Mutations in a nanobody designed against a Luteibacter Imm40 family immunity protein

The target, an Imm40 family immunity protein from an unclassified Luteibacter: MTLPSAYDDLLLNKGFSLSERFGIADIALRREDALVGADLLLHAGCVILGGDVYFKDGEHLSLAYANWFTDRKEGEDLADFVLRSHAHTVAYIANFPENAHHEALFSLVTPST

The starting binder, a nanobody (VHH) of 119 residues: QVKLEESGGGLVQAGRSLRLSCAASEHLSSNSIIGWFRQAPGKERESVAVITSGRRLASYADSVKGRFTISRDNAKKTLYLQMNSLKPEDTAVYYCAAQSLSNPDRPSWGQGTQVTVSS

Folding the sequences together gives this model.
């Protein structure tokens, strides 16, 4: 699946690069932006395999040591998997505990083309 | 598992409107994602419009943005899709779907309702 240009724009305009602190060629998003990203991926027919959580305290990024993943079930068709993985992602991001001391950021993992 | 039943499809001329309804067998209140999907002949089923739990704003596929509106009536356990300015490209079987987090199995899908838009 080709990722939608609106998703790339979201990452560019709203994302926090993980490369400087962690050496990871990936981008994390604030909660509300990550939820928008999840919907963009759903409408593009893209599965969300899972994601990772980071903390932001000012300019400092650290690992939250929290993640989620959704594996395809045996015999599950693509439409079911896309919707179920989206639902798991939204629930995880929306319900991730708030912290008064640092803000959670979320990176989303999609299949490579 | 919630049962979903679509209605309101039919044959309509381009530029006209239709409203689809999806009746649910139980309330779809918290921690559910509900929406409308469609499948044109020879194509994959694609999302059209969704409402996520917690009353977030609805989101739409680019191809329907500004023309379609999703809504729901929780008291009637019904999801709606208002389809304005219909185009021949909107011709498809339309499905409603729901995914509950308390039942993490497969999503629930309705049987589908055919929408055919003629020139």
């Amino acid at each position: 699946m080709t990722l939608p240009s609106a998703y790339d724009d979201l990452l560019l305009n709203k994302g926090f690069s993980l490369s400087e602190r962690f050496g990871i060629a990936d981008i994390a998003l604030r909660r509300e932006d990550a939820l928008v990203g999840a919907d963009l991926l759903l409408h593009a027919g893209c599965v969300i395999l899972g994601g990772d959580v980071y903390f932001k305290d000012g300019e400092h990024l650290s690992l939250a040591y929290a993640n989620w993943f959704t594996d395809r079930k045996e015999g599950e068709d693509l439409a079911d998997f896309v919707l179920r993985s989206h639902a798991h992602t939204v629930a995880y991001i929306a319900n991730f505990p708030e912290n008064a001391h640092h803000e959670a950021l979320f990176s989303l993992v999609t299949p490579s083309t | 598992q919630v049962k979903l039943e679509e209605s309101g499809g039919g044959l309509v001329q381009a530029g006209r409107s239709l409203r689809l309804s999806c009746a649910a067998s139980e309330h779809l209140s918290s921690n559910s994602i509900i929406g409308w999907f469609r499948q044109a002949p020879g194509k994959e089923r694609e999302s059209v419009a969704v409402i996520t739990s917690g009353r977030r704003l609805a989101s739409y596929a680019d191809s329907v943005k500004g023309r379609f509106t999703i809504s729901r009536d929780n008291a009637k356990k019904t999801l709606y899709l208002q389809m304005n300015s219909l185009k021949p490209e909107d011709t498809a079987v339309y499905y409603c779907a729901a995914q509950s987090l308390s039942n993490p199995d497969r999503p629930s899908w309705g049987q589908g309702t055919q929408v055919t838009v003629s020139s």

The site lay mainly on two helical stretches of the target, one carrying Asp39, Leu42 and His43 and the other running through Ala79 to Ala91, with Lys73 in a nearby loop. The binder met the first with CDR2 and framework residues, and the second mostly with CDR3, CDR1 and more of the framework. Numbering is sequential along each chain and follows no antibody scheme.

All structures and binding outcomes here came from prediction, and none was measured. At each step a script mutated the parent sequence, meaning the best design up to that point.

Step 1, Val50Pro in CDR2, gave much lower predicted affinity. Val50 had rested against target Leu42 and His43, and the variant could not be placed reliably on the target. Proline lacks a backbone NH and may have distorted the strand that presents this side chain.

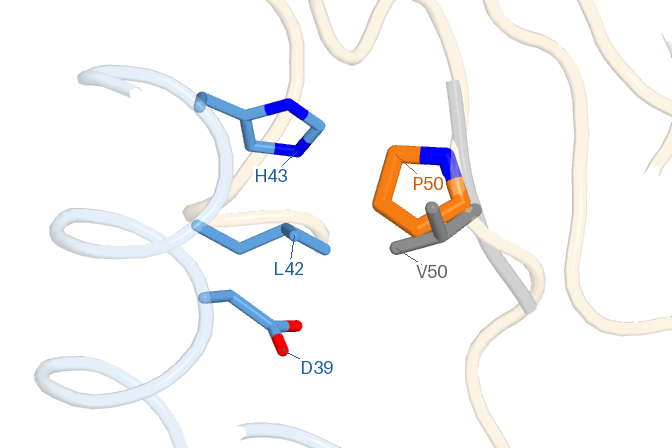
Val50Pro overlaid on the parent pose, with the old side chain in gray, the new one in orange, and target Asp39, Leu42 and His43 in blue. Throughout, dashed lines are the polar contacts of just the one model drawn; some don't hold up in repeat predictions, and the text doesn't count them.

Step 2 combined Ser59Arg in CDR2 with Pro107Ala in CDR3, and predicted affinity fell sharply. Ser59 had hydrogen bonded to target Asp39 and His43, while Pro107 had lain against target Asp80 and Leu83. No dependable complex emerged, and either mutation could have been responsible.

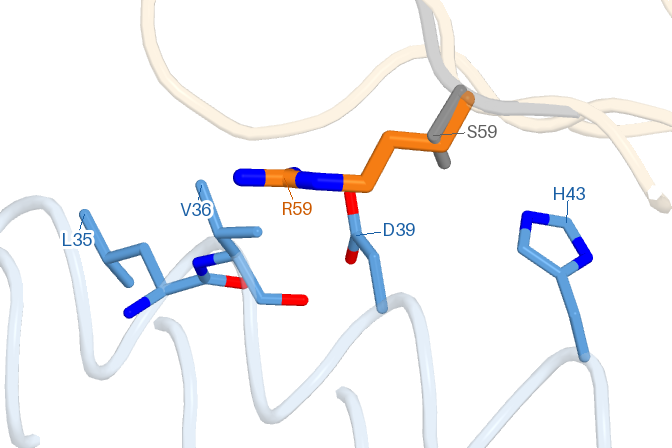
Ser59Arg overlaid on the parent pose, near target Leu35, Val36, Asp39 and His43.

With Pro104Asp and Pro107Ile in step 3, predicted affinity was far lower. Pro104 had only grazed target Lys73 and Arg84, whereas Pro107 sat directly on the helix. Losing two prolines may have loosened CDR3, but the binding mode was uncertain and the two effects could not be separated.

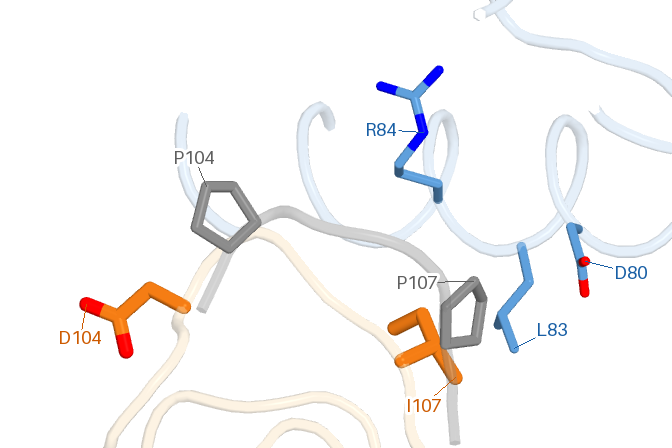
Pro107Ile and Pro104Asp with target Asp80, Leu83 and Arg84.

Arg106Glu, in step 4, lowered predicted affinity greatly. This CDR3 arginine had formed a salt bridge with target Asp80 and touched target Glu76. Glutamate would put a negative charge beside both acids, so repulsion is plausible, although there was no trustworthy structure to confirm it.

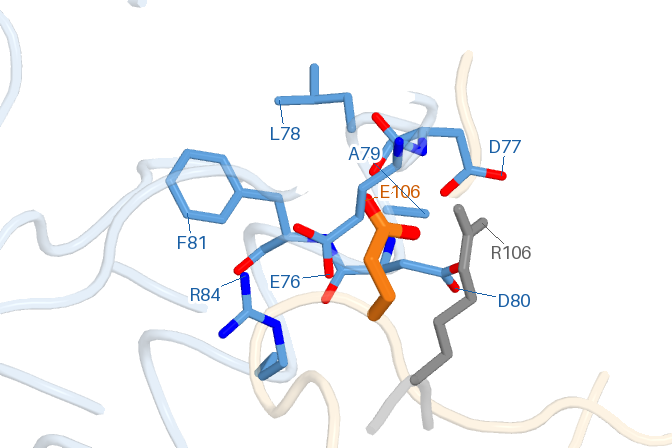
Arg106Glu overlaid on the parent pose, among target residues including Glu76, Asp77, Asp80 and Arg84.

Step 5, Arg56Gly in CDR2, left predicted affinity about the same. Neither residue held a lasting contact with the target, which suggests that the arginine contributed little. Binder Leu101 picked up a contact with target Val90, but the starting design remained the parent sequence.

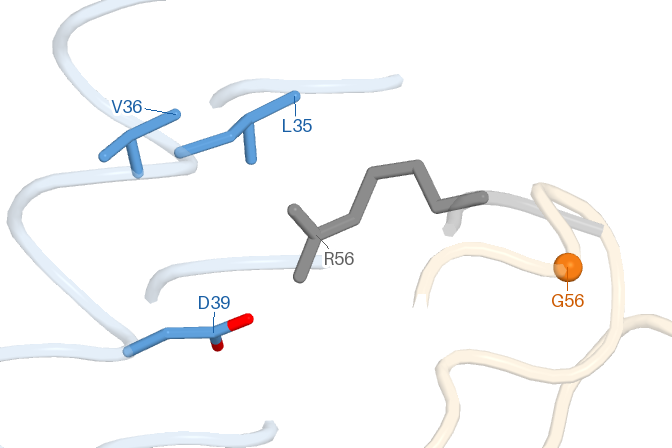
Arg56Gly with target Leu35, Val36 and Asp39.

Predicted affinity was much lower for Pro107Arg in step 6. The compact proline ring had fitted against target Asp80 and Leu83, and with arginine no convincing complex formed. The chance of pairing with that aspartate apparently did not make up for losing the ring's fit or stiffness.

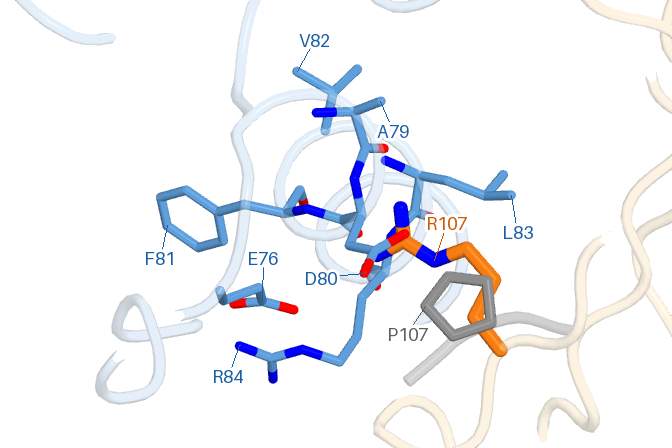
Pro107Arg overlaid on the parent pose, among target residues including Ala79, Asp80, Leu83 and Arg84.

In step 7, Ser59Gly brought a large drop in predicted affinity. Glycine removed the hydroxyl that had been placed to bond with target Asp39 and His43, and the binder's position became uncertain. Those hydrogen bonds probably mattered, though added backbone flexibility may also have contributed.

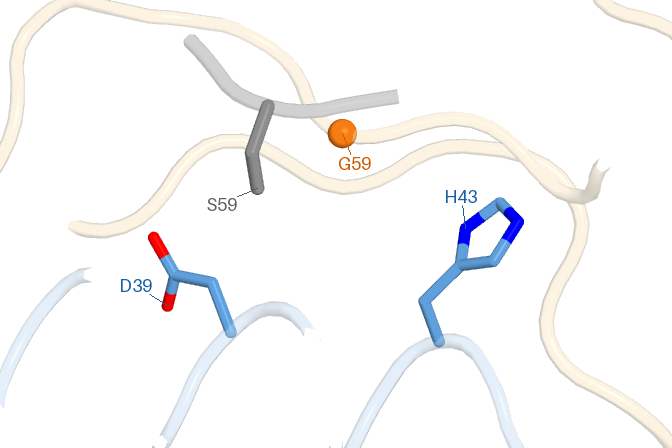
Ser59Gly with target Asp39 and His43.

Step 8, Ile33Val in CDR1, gave higher predicted affinity and became the parent sequence. Ile33 had touched target His86, Ala87 and Val90. Valine, one carbon smaller, kept the first two and met Leu83 in place of Val90. Binder Ser32 gained a hydrogen bond to the backbone of target Ala87, which binder Leu101 no longer touched, and binder Ser47 settled against target Leu42. The smaller side chain may have let CDR1 sit closer to the helix.

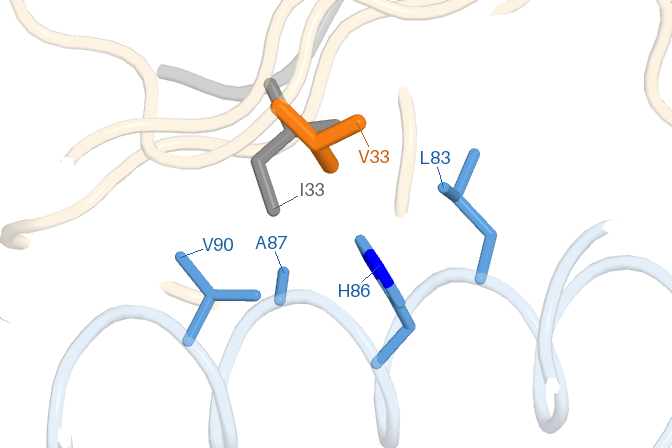
Ile33Val with target Leu83, His86, Ala87 and Val90.

Step 9 paired Val50Ile with Ser59Val, and predicted affinity was far below that of the new parent. Isoleucine added bulk where Val50 had met target Leu42 and His43, and valine had no hydroxyl to offer target Asp39 and His43. Either could have upset this patch, and no reliable placement was found.

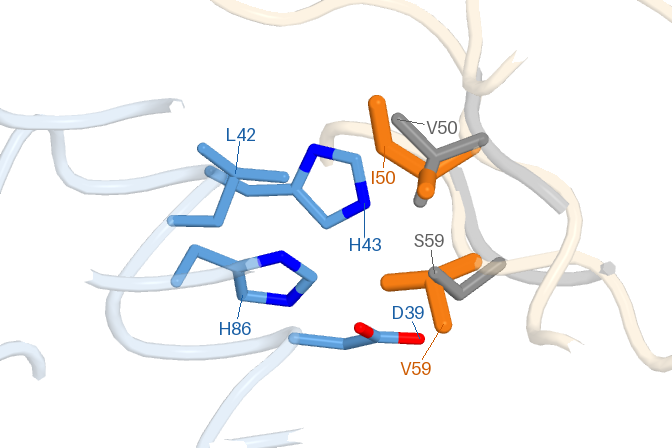
Ser59Val and Val50Ile overlaid on the parent pose, near target Asp39, Leu42, His43 and His86.

Val33Arg with Pro107Asp, in step 10, also lowered predicted affinity steeply. Both original residues had touched target Leu83, so the pair brought charges toward a hydrophobic surface. That is a plausible cost, but the complex was too uncertain to show it or to single out either mutation.

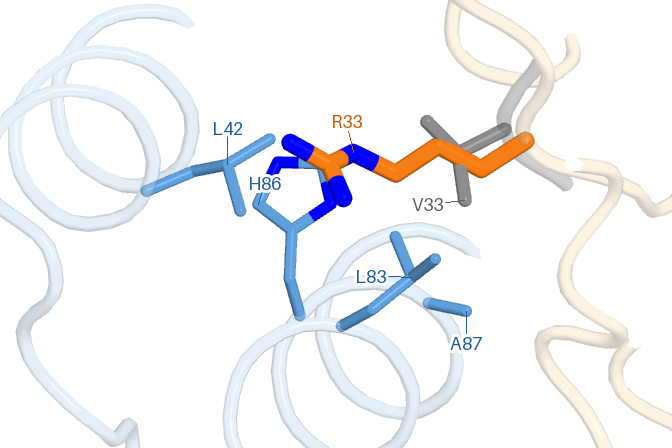
Val33Arg overlaid on the parent pose, near target Leu42, Leu83, His86 and Ala87.

For Arg106Trp in step 11, predicted affinity was much lower. In this parent Arg106 only brushed target Lys73, and the variant had no well-defined binding mode, so the contacts did not explain the loss. Together with step 4, it hinted at a role for the positive charge or for arginine's effect on loop shape.

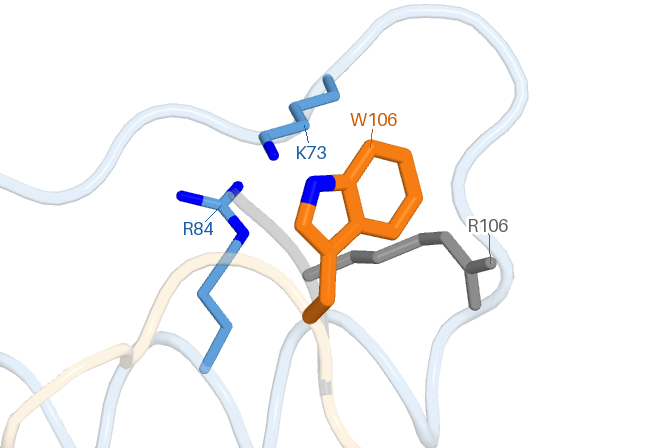
Arg106Trp with target Lys73 and Arg84.

Step 12 combined Arg56Gly with Gln99Val in CDR3; predicted affinity was much higher, and both were carried forward. Binder position 56 still made no stable contact. Gln99 had lain against target Arg84 and Ala87, whereas valine met Leu83 and Ala87, a nonpolar pair suited to its small hydrocarbon side chain. Binder Leu101 gained contacts with target Ala87 and Val90, and binder Ser59 added a backbone hydrogen bond with target His43. Meanwhile binder Ser32 and Val33 let go of target Ala87 and Leu83, respectively. Since Arg56Gly alone had been neutral, Gln99Val was the likelier cause, although that comparison used an earlier parent.

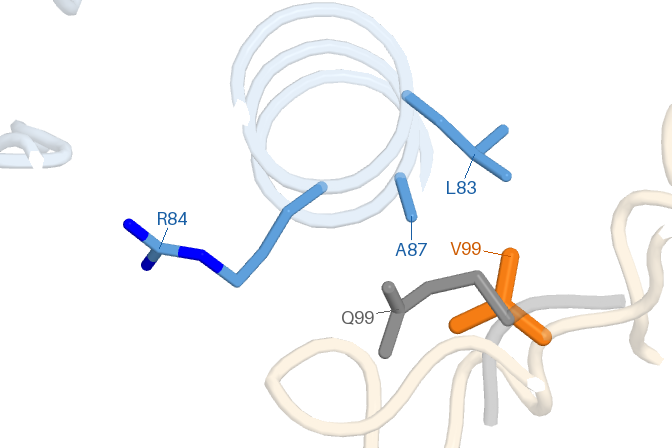
Gln99Val with target Leu83, Arg84 and Ala87.

Leu101Ile in CDR3, step 13, lowered predicted affinity. Leucine had spanned target Ala87, Val90 and Ala91, but isoleucine reached only the last two. Branching nearer the backbone seemed to fit this stretch of helix less well.

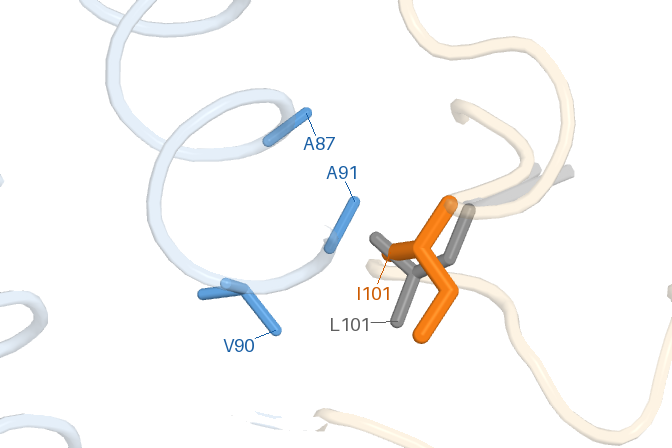
Leu101Ile with target Ala87, Val90 and Ala91.

Predicted affinity rose with Leu57Met in step 14, and this CDR2 mutation joined the parent sequence. Neither leucine nor methionine touched the target consistently. Nearby, binder Arg55 gained a contact with target Val36, while binder Trp109 lost its packing against target Asp80. The benefit was presumably indirect, perhaps through the shape of CDR2.

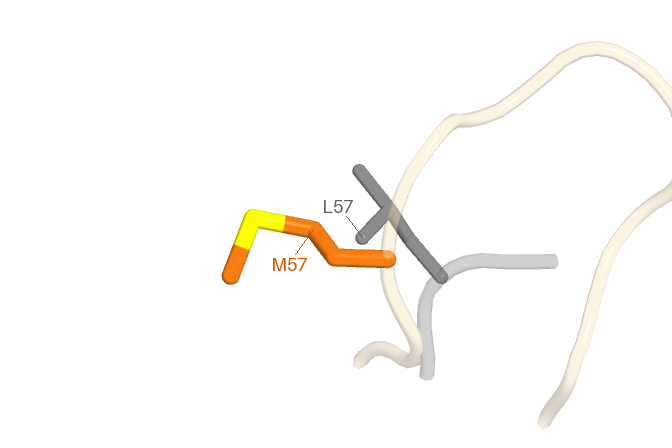
Leu57Met, with no target residue close enough to be drawn.

Step 15, Pro104Ser, resulted in lower predicted affinity. By now Pro104 rested on target Ala87, His88 and Ala91, a surface that serine only skimmed. Hydrogen bonds from binder Asp105 to target His88 and from binder Thr52 to target Asp39 disappeared, despite some new packing elsewhere. The ring probably supplied both contact surface and loop rigidity.

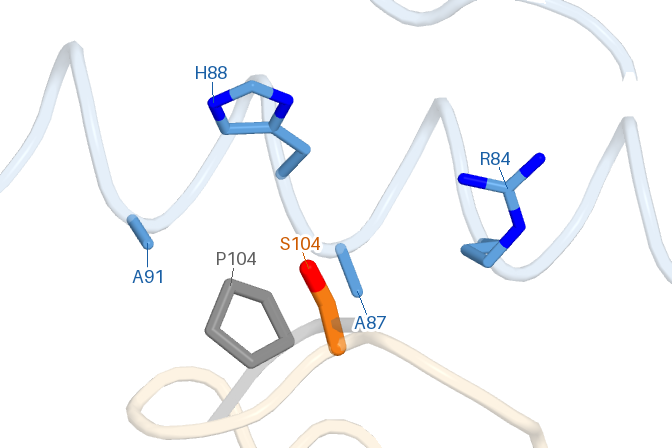
Pro104Ser with target Arg84, Ala87, His88 and Ala91.

With Leu101Tyr in step 16, predicted affinity was far lower. Tyrosine touched target Ala87, Val90 and Ala91 just as leucine had, but binder Asp105 lost its hydrogen bond to target His88. The larger ring may have displaced CDR3, though the contacts hardly accounted for so large a fall.

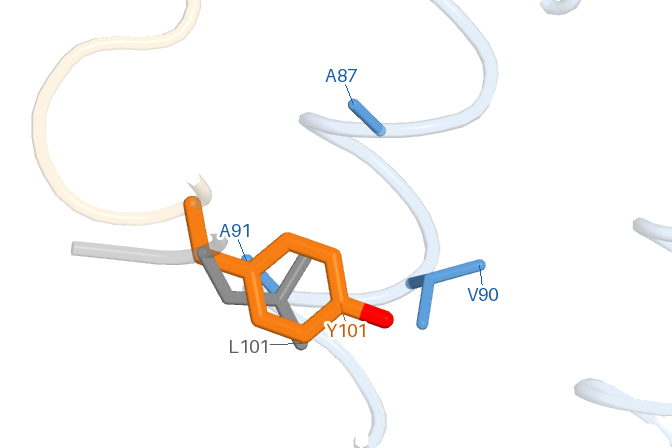
Leu101Tyr with target Ala87, Val90 and Ala91.

Val33Tyr, in step 17, cut predicted affinity sharply. Tyrosine kept valine's contact with target His86, hydrogen bonded to it and also reached Ala87. However, binder Phe37, Thr52 and Arg55 lost interactions with target Leu42, Asp39 and Val36, respectively. Extra bulk against one helix appeared to weaken the fit to the other.

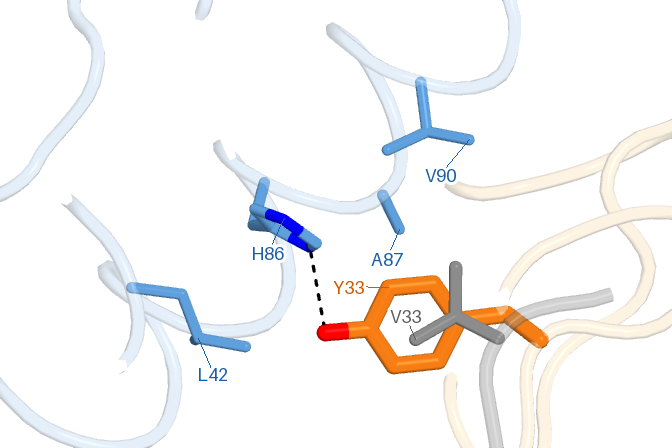
Val33Tyr with target Leu42, His86, Ala87 and Val90.

Step 18, Val99Tyr, gave much lower predicted affinity as well. Valine had touched target Ala87, and tyrosine added packing on Leu83 and a hydrogen bond to His86. Binder Arg55 also gained a salt bridge with target Glu32. Yet binder Val33, Phe37 and Arg45 came away from target His86, Leu42 and Ala79, respectively, suggesting that the ring made its contacts at the expense of the surrounding packing.

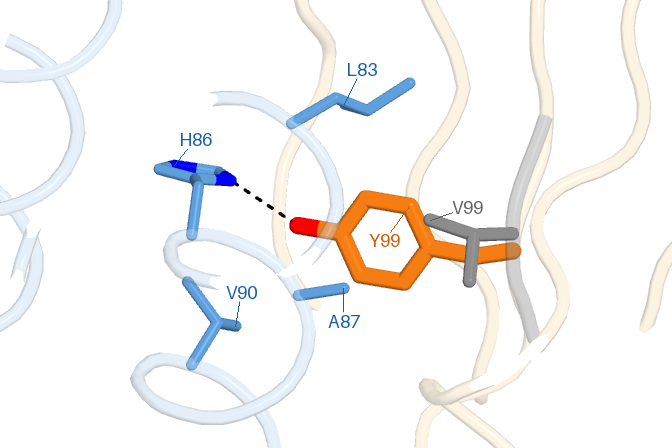
Val99Tyr with target Leu83, His86, Ala87 and Val90.

The best design came from step 14 and carried Ile33Val, Arg56Gly, Leu57Met and Gln99Val. Its complex was modelled with confidence, and its predicted affinity was much higher than that of the start.

Its sequence: QVKLEESGGGLVQAGRSLRLSCAASEHLSSNSVIGWFRQAPGKERESVAVITSGRGMASYADSVKGRFTISRDNAKKTLYLQMNSLKPEDTAVYYCAAVSLSNPDRPSWGQGTQVTVSS

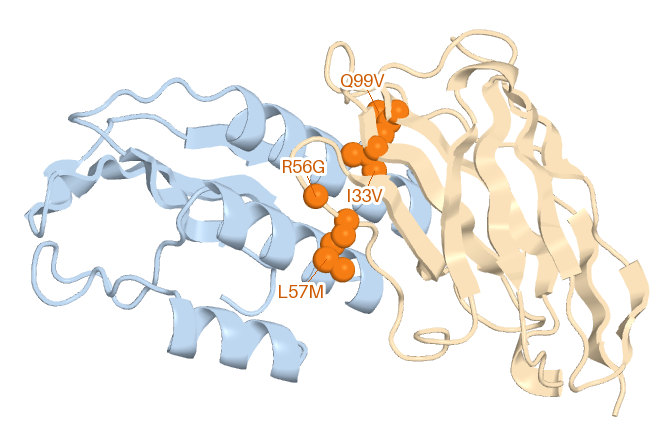
The whole final complex, with the target in pale blue, the binder in pale orange and the side chains that differ from the start as orange spheres.

Along the target helix from Leu83 to Ala91, the predictions favored compact nonpolar binder residues: valine at 33 and 99, leucine at 101, and proline at 104 and 107. Framework Phe37 and Trp109 also covered target Leu83, and binder Asp105 paired with target Lys73 and Arg84, though these three binder positions were never varied. At target Asp39, Leu42 and His43, the favored arrangement was valine at binder position 50 and a small hydrogen-bonding serine at 59, supported in the model by binder Ser47, Thr52 and Arg55. Methionine at 57 and arginine at 106 were preferred for reasons the final contacts did not reveal.

The predictions disfavored tyrosine at binder positions 33, 99 and 101, even where it added hydrogen bonds. They also went against isoleucine at 101, proline at 50, glutamate or tryptophan at 106, and the loss of Ser59 or either CDR3 proline.